The target was an archaeal DUF91 domain-containing protein.

Target sequence: MIKAKLIKHDRYVKELVSLIRPNYDSISTHIFLSNNKRVIGEIDIVAEKNGKIDVFEVKCSYRIYKARQQLRKIKKYLDKPINNFFFYCGSANLLHLINI

Starting nanobody, numbered sequentially: QVQLQESGGGLVQPGGSLRLSCAASGSDISDYIMGWYRQAPGKQRELVAAINSRGDTLYADSVKGRFTISRDNAKNTVYLQMNSLKPEDTAVYYCTAIALFDGEFYWGQGTQVTVSS

Structure prediction before any mutation:
């Protein structure tokens, strides 16, 4: 288990949420994505405004292909209207709007 | 449309200081997340510092304690005070204005900062 990496990941999530909070009506973190029987994955940040949500995937390192794969899964299985998909790389301090 | 113009870059010795300014026009920056990105040769752009409409800030780990972002909404201007500069801080610095929900990312043209003896 990489406990230090999980602590660092959660720190990046917390810092990003603090920065973006005024832009949204509500923010939730660590939201389980599931089908009828099992957890498919976890969404790092869900930020709601005007009945739509923005979704943020957070990684410690620059793993944009992996983040894109996870965001495509969220798009496929989440049945809420999604406005934007973002990727944030904490170690590189990069915030990307992802087209999927 | 927001237009951003950076100033204050230049050549400075290690340990020195610079203050960057970013003048915005075309829209009021009060509701935007304002920020500074930098790009060194051969590297990707990275967020250096950001400040939201409430004054909450975020800094890259590499600049914490040395750099301070601030905003003056009355002057439609954002600043980056850079102290204890290191050669690793050498980069083109870009001012940014971001409205996340709207998907708006505005960039200035950049200002060069060079830290060298």
């Amino acid at each position: 288990m990489i406990k230090a990496k999980l602590i660092k990941h959660d720190r990046y999530v917390k810092e990003l949420v603090s920065l973006i909070r005024p832009n949204y009506d509500s923010i939730s973190t660590h939201i389980f994505l599931s089908n009828n029987k099992r957890v498919i994955g976890e969404i790092d940040i869900v930020a709601e405004k005007n009945g739509k949500i923005d979704v943020f995937e957070v990684k410690c390192s620059y793993r944009i292909y992996k983040a894109r794969q996870q965001l495509r899964k969220i798009k496929k299985y989440l049945d809420k209207p999604i406005n934007n998909f973002f990727f944030y790389c904490g170690s590189a301090n990069l915030l990307h709007l992802i087209n999927i | 449309q927001v237009q951003l113009q950076e100033s204050g870059g230049g050549l400075v010795q290690p340990g020195g200081s610079l203050r960057l300014s970013c003048a915005a026009s075309g829209s009021d920056i009060s509701d935007y997340i304002m920020g500074w990105y930098r790009q060194a040769p051969g590297k990707q752009r990275e967020l250096v510092a950001a400040i939201n409409s409430r004054g909450d800030t975020l800094y890259a780990d590499s600049v914490k304690g040395r750099f301070t972002i601030s905003r003056d909404n009355a002057k439609n201007t954002v600043y980056l005070q850079m102290n204890s500069l290191k050669p690793e801080d050498t980069a083109v610095y870009y001012c940014t204005a971001i409205a996340l929900f709207d998907g708006e990312f505005y960039w200035g043209q950049g200002t060069q900062v060079t830290v060298s003896s």

All structures and binding changes here were computed from modelled interfaces, and none was measured.

The first mutant combined N52H, L100I and F101Y. In CDR2, N52 hydrogen-bonded to the backbone of target S18 and L19. In CDR3, L100 packed against target I20, Y24 and F86, while F101 lay against target Y24, K49, K52 and N83. Together, the substitutions were predicted to be strongly affinity-reducing. No reliable pose emerged, and with three contact residues changed, none could be singled out. The starting design remained the template.

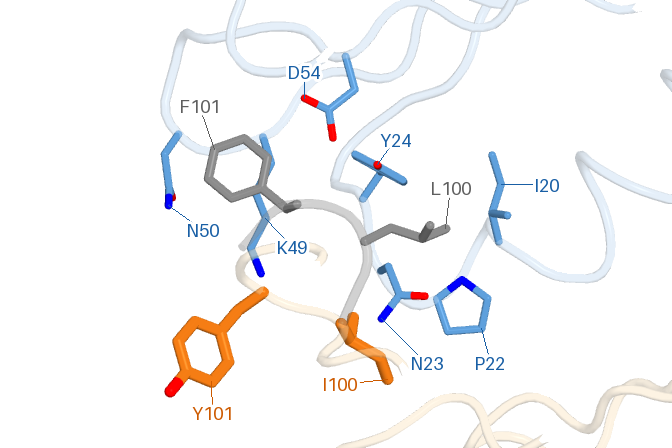
F101Y and L100I on the earlier pose near target I20, Y24 and K49, with old side chains gray, new ones orange and target residues blue. The close-ups each come from a single predicted structure, whose polar contacts are dashed; a bond that most other predictions lack is treated as absent in the text.

G103T replaced a CDR3 glycine that only grazed target N84. This form was predicted to grip the target more tightly and became the template. The threonine packed against target L97, and binder L100 gained contacts with target N23 and L95, although binder F105 eased away from target F86. A small side chain probably helped by covering nonpolar surface and restraining the loop.

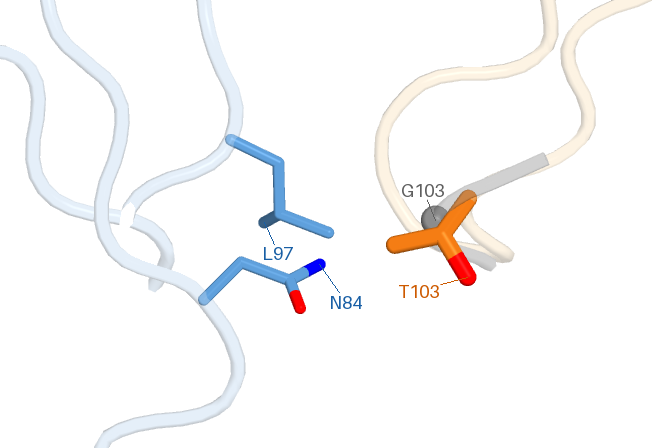
G103T with target N84 and L97.

L100M changed the leucine that now sat among target I20, Y24, F56, F86 and L95. The variant showed improved predicted binding and was carried forward. Methionine kept the contacts with that aromatic cluster and L95 and packed against target N23, while losing I20 and a backbone hydrogen bond to target N84. Its flexible, unbranched chain may have fitted this hydrophobic patch more comfortably.

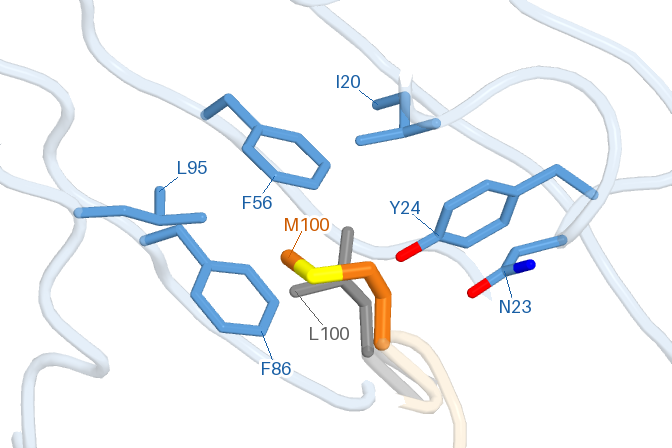
L100M with target I20, N23, Y24, F56, F86 and L95.

F105Q replaced a CDR3 phenylalanine that only brushed target F86. Computed affinity declined sharply, so the template stayed. The binder adopted a different pose, with no lasting target contact from the glutamine. So slight a contact did not explain the loss, but the ring may have supported the shape of CDR3.

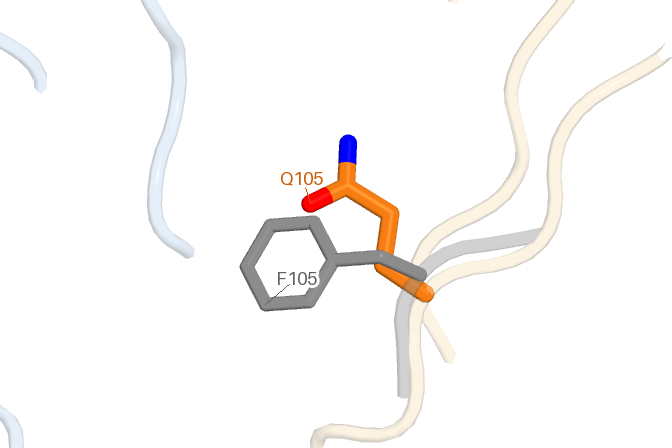
F105Q, with the old binder laid onto the new pose.

Next came D31S, A50V and R54E. D31 in CDR1 grazed target N23. In CDR2, A50 packed on target L19, and R54 rested on target P22, close to the like charge of target R21. The combination appeared to boost binding in the model and became the template. S31 made a backbone hydrogen bond to N23, V50 stayed on L19, and E54 stayed on P22 without the repulsion. Binder L58 lost its packing on target E15 and L19, and framework L47 lost a backbone hydrogen bond to target N93. Charge relief and a larger nonpolar group on L19 were both plausible contributors, but neither was isolated.

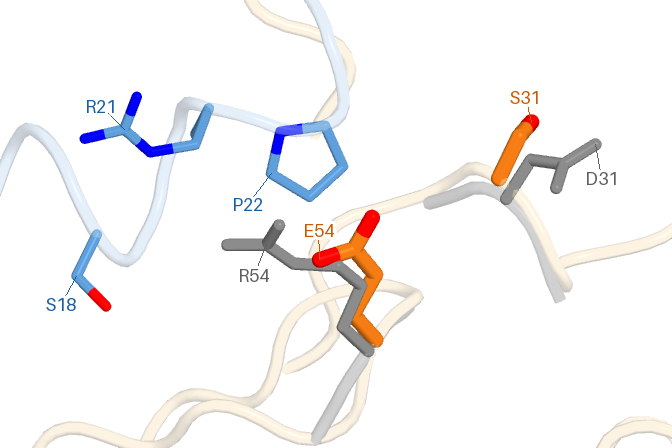
R54E and D31S, shown with target S18, R21 and P22.

D56S, D102F and F105Q changed residues with little target contact. D56 in CDR2 skimmed target S18 and L19, D102 in CDR3 had no steady partner, and F105 brushed target F86. In the modelled complex, this was a strongly affinity-reducing change and was dropped. No dependable pose was found. F105Q had already been damaging alone, so little could be learned about the other two.

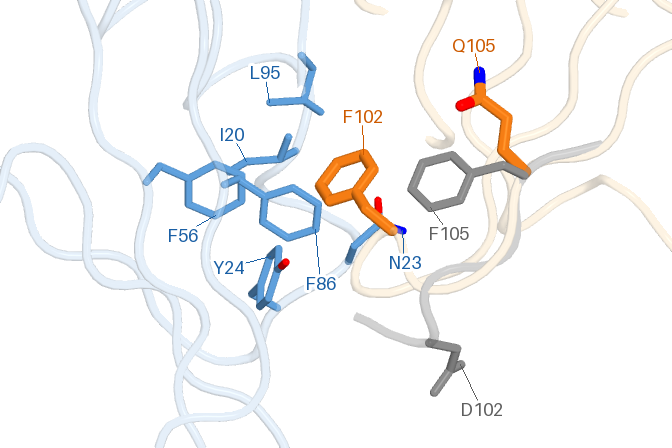
D102F and F105Q on the earlier pose, with target residues including Y24, F56 and F86.

S31D, I33V and Y59S followed. S31 had its backbone bond to target N23, I33 in CDR1 packed on target L19 and I20, and Y59 in CDR2 made no steady contact. This form was predicted to grip less tightly and was not kept. Aspartate preserved the N23 bond, so that bond did not require serine. The shorter valine reached L19 but not I20, a plausible cost, though the other substitutions may have contributed.

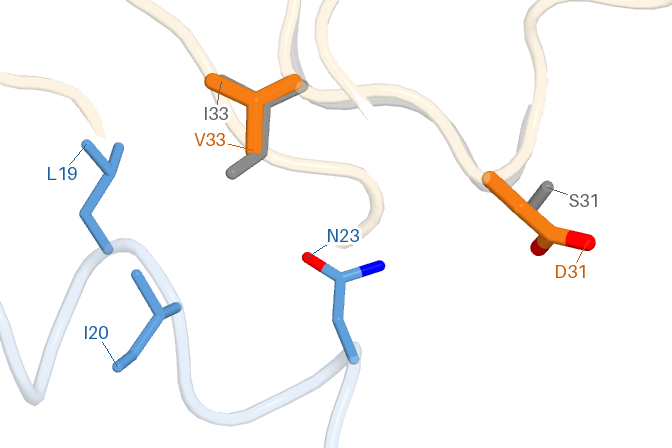
I33V and S31D with target L19, I20 and N23.

Another mutant carried L58T, Y59F and F101A. L58 in CDR2 lightly touched target E15, Y88 and N93, and Y59 had no regular partner. F101, besides packing on target Y24, K49, K52 and N83, made backbone hydrogen bonds to target N83 and N84. The variant showed greatly reduced predicted binding and was discarded. It gave no trustworthy pose. Removing the well-packed ring was the likeliest cause, though not an isolated one.

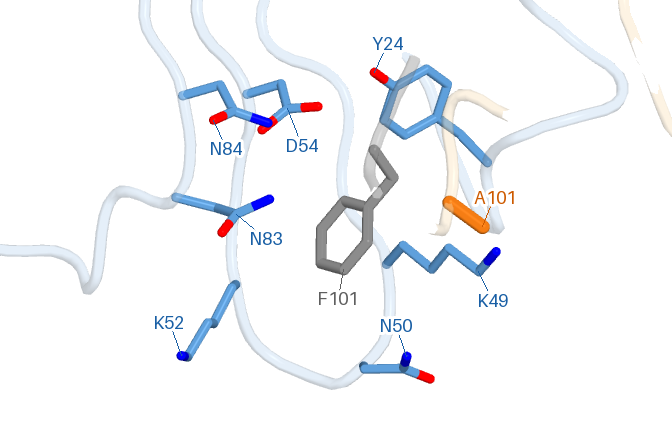
F101A on the earlier pose, with target residues including Y24, K49, K52 and N83.

A99L enlarged a CDR3 residue with no steady target contact. Predicted affinity held about steady, and the template was unchanged. The leucine only grazed target N23, while neighbouring M100 picked up packing and a backbone bond there. The extra bulk seemed to be tolerated without filling anything useful.

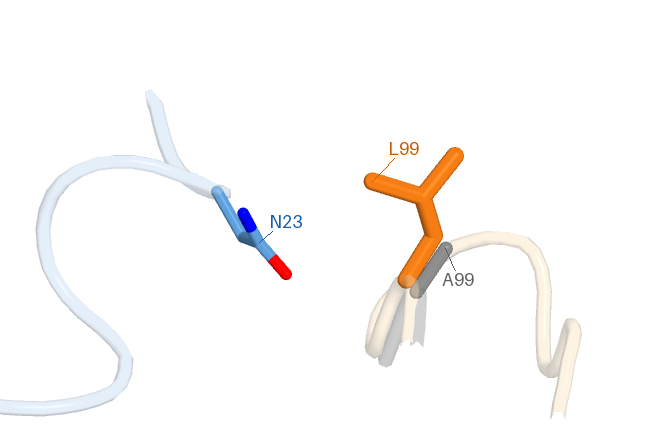
A99L beside target N23.

M100H replaced the methionine, which in this template packed on target I20, Y24, F56, F86 and L95. In the model it appeared to compromise binding severely, and methionine was retained. No convincing pose remained. A rigid, polar imidazole was probably a poor match for this largely hydrophobic patch, where burying its nitrogens would be costly.

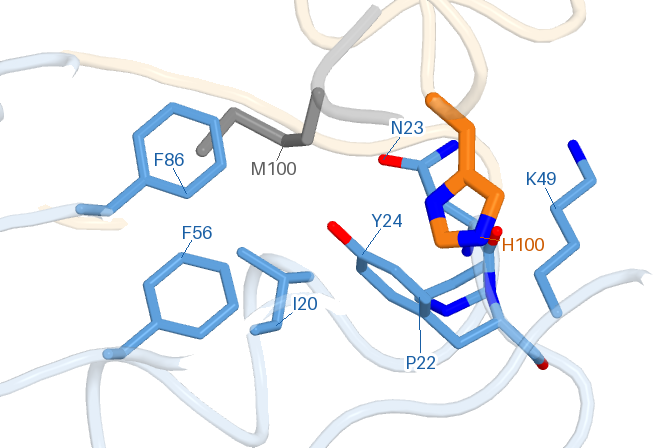
M100H on the earlier pose, with target residues including I20, Y24, F56 and F86.

Y59L changed the CDR2 tyrosine that lacked a steady target partner. For the modelled complex it was roughly affinity-neutral and was not adopted. Leucine made no steady contact either, suggesting that this side chain mattered little to the interface. Binder L47 regained its bond to target N93, and binder L58 its packing on target E15 and L19, without a clear benefit.

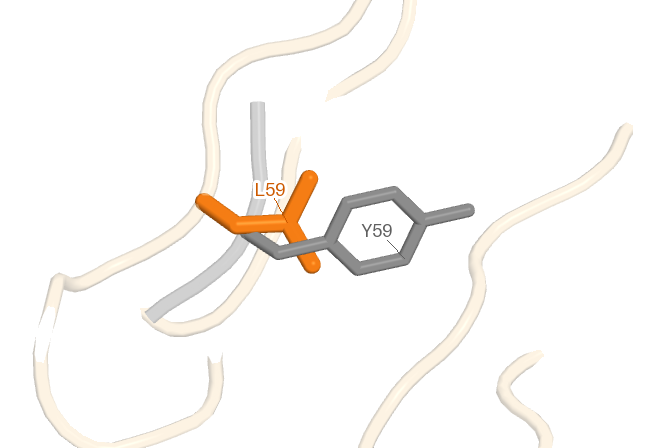
Y59L, with no target residue close enough to draw.

N52W, F101L and F105M came together. N52 bonded to the backbone of target S18 and L19 and packed on L19 and P22, F101 sat against target Y24 and K49, and F105 brushed target F86. This form was expected to grip far less tightly and was set aside. Its pose could not be assigned with confidence. Tryptophan could hardly have copied the small amide's hydrogen bonds, but the loss of either phenylalanine might also have been responsible.

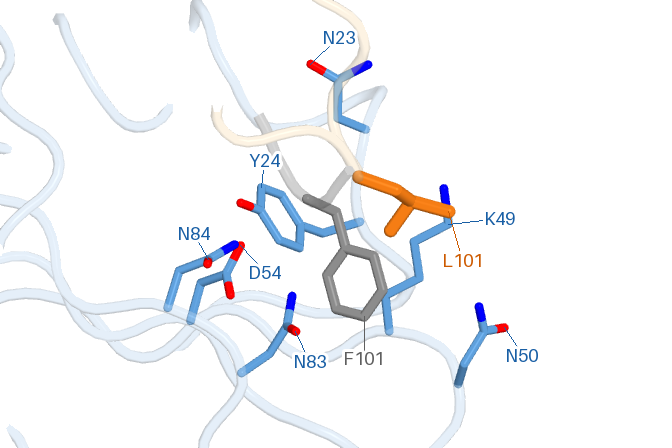
F101L on the earlier pose, with target residues including Y24, K49 and N83.

I33V, L58R and M100F altered all three CDRs. I33 packed on target L19 and I20, L58 skimmed target E15, Y88 and N93, and M100 occupied the hydrophobic patch. The variant showed much weaker predicted binding, leaving the template in place. Yet R58 formed a salt bridge with E15 and hydrogen bonds to Y88 and N93, and F100 kept all of methionine's partners. Meanwhile the pose shifted, V33 lost I20, and binder S31 lost its bond to target N23. The new contacts may have come at the expense of the overall fit.

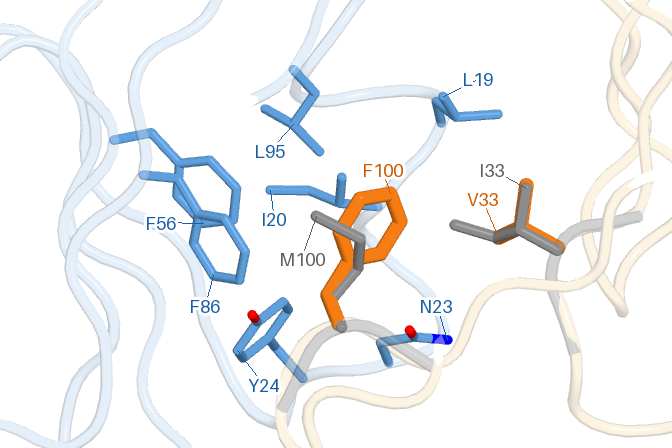
M100F and I33V with target residues including L19, I20, Y24, F56 and F86.

F101N alone replaced the ring lying against target Y24, K49, K52 and N83. Computed affinity fell steeply, so phenylalanine stayed. Asparagine only grazed target N23 and K49, and the backbone bonds to target N83 and N84 disappeared. Binder M100 also lost target I20, and binder T103 lost target L97. New contacts from framework Y37 to target N93 and L94 did not compensate. The ring, packed against a tyrosine and the nonpolar stems of lysines, apparently anchored much of CDR3.

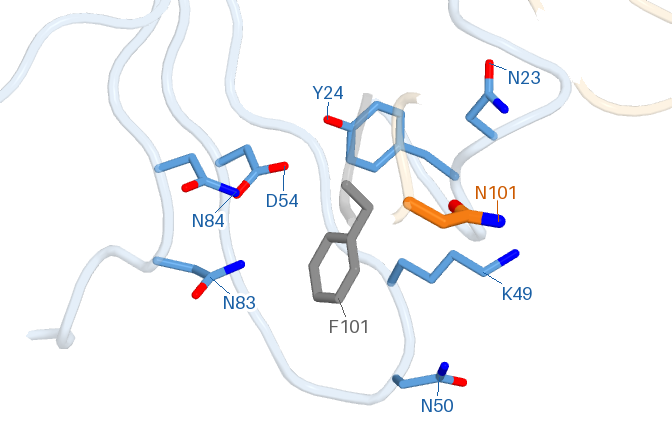
F101N with target residues including N23, Y24, K49, N83 and N84.

V50L, F101P and F105L changed the valine on target L19, the same anchoring ring, and the phenylalanine near target F86. The set appeared to compromise modelled binding badly and was not kept. L50 still touched L19, but L105 had no steady contact. P101 retained target Y24, K49 and the N84 bond while losing K52 and N83, and binder M100 lost target I20 and L95. Proline, smaller and lacking a backbone NH, may have unsettled the loop, though it was not tested alone.

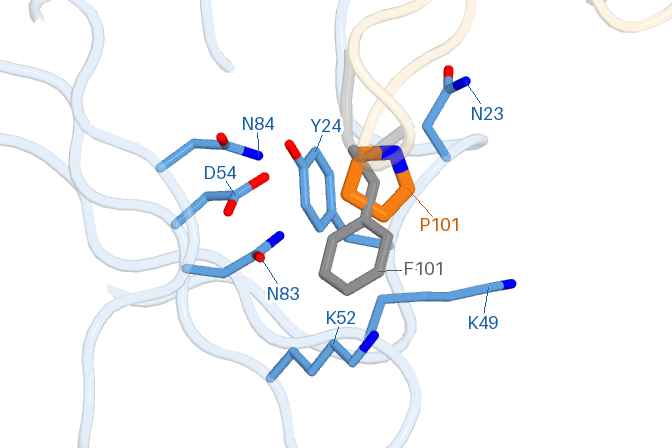
F101P with target residues including Y24, K49, K52, N83 and N84.

D56Q, M100T and F101L changed the aspartate skimming target S18 and L19, along with both CDR3 residues packed against target Y24. The combination was predicted to be strongly affinity-reducing and was rejected. No reliable pose was obtained. A short, polar threonine and a ringless leucine probably left both CDR3 sites underfilled, although their separate effects were unknown.

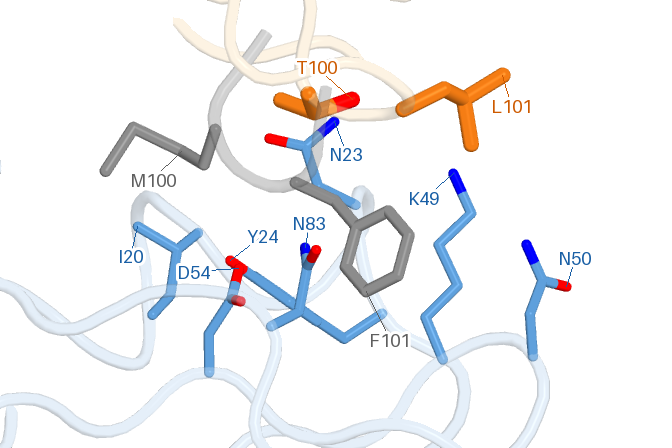
F101L and M100T on the earlier pose, with target residues including I20, Y24, K49 and N83.

The best design carried D31S, A50V, R54E, L100M and G103T. It was predicted to bind far better than the start, with moderate confidence in the interface.

Final sequence: QVQLQESGGGLVQPGGSLRLSCAASGSDISSYIMGWYRQAPGKQRELVAVINSEGDTLYADSVKGRFTISRDNAKNTVYLQMNSLKPEDTAVYYCTAIAMFDTEFYWGQGTQVTVSS

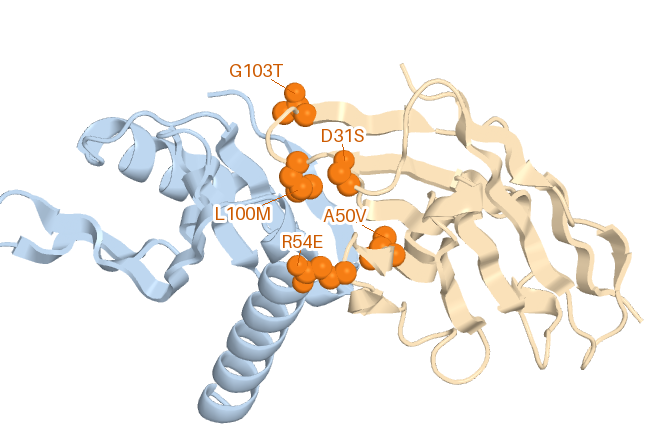
The final complex, with the target pale blue, the binder pale orange and side chains that differ from the start as orange spheres.

The predictions favored an interface carried by two adjacent CDR3 residues. Position 100 wanted a flexible hydrophobic chain, with methionine the best tried, against target I20, Y24, F56, F86 and L95. Position 101 wanted phenylalanine against target Y24, K49, K52 and N83, with its backbone bonded to N83 and N84. Beside them, threonine at 103 usefully reached target L97.

Along the target's helix, the preferred design placed nonpolar I33 and V50 on target L19, N52 against the backbone of target S18 and L19, S31 by target N23, and glutamate in place of arginine at 54 near target R21. That evidence was less direct, since these positions changed only in combinations. Binder positions 59 and 99 tolerated leucine without gain. The predictions argued against polar residues at 100 or 101, against replacing F105 despite its slight contact, and against assuming that added contacts would help when the pose moved.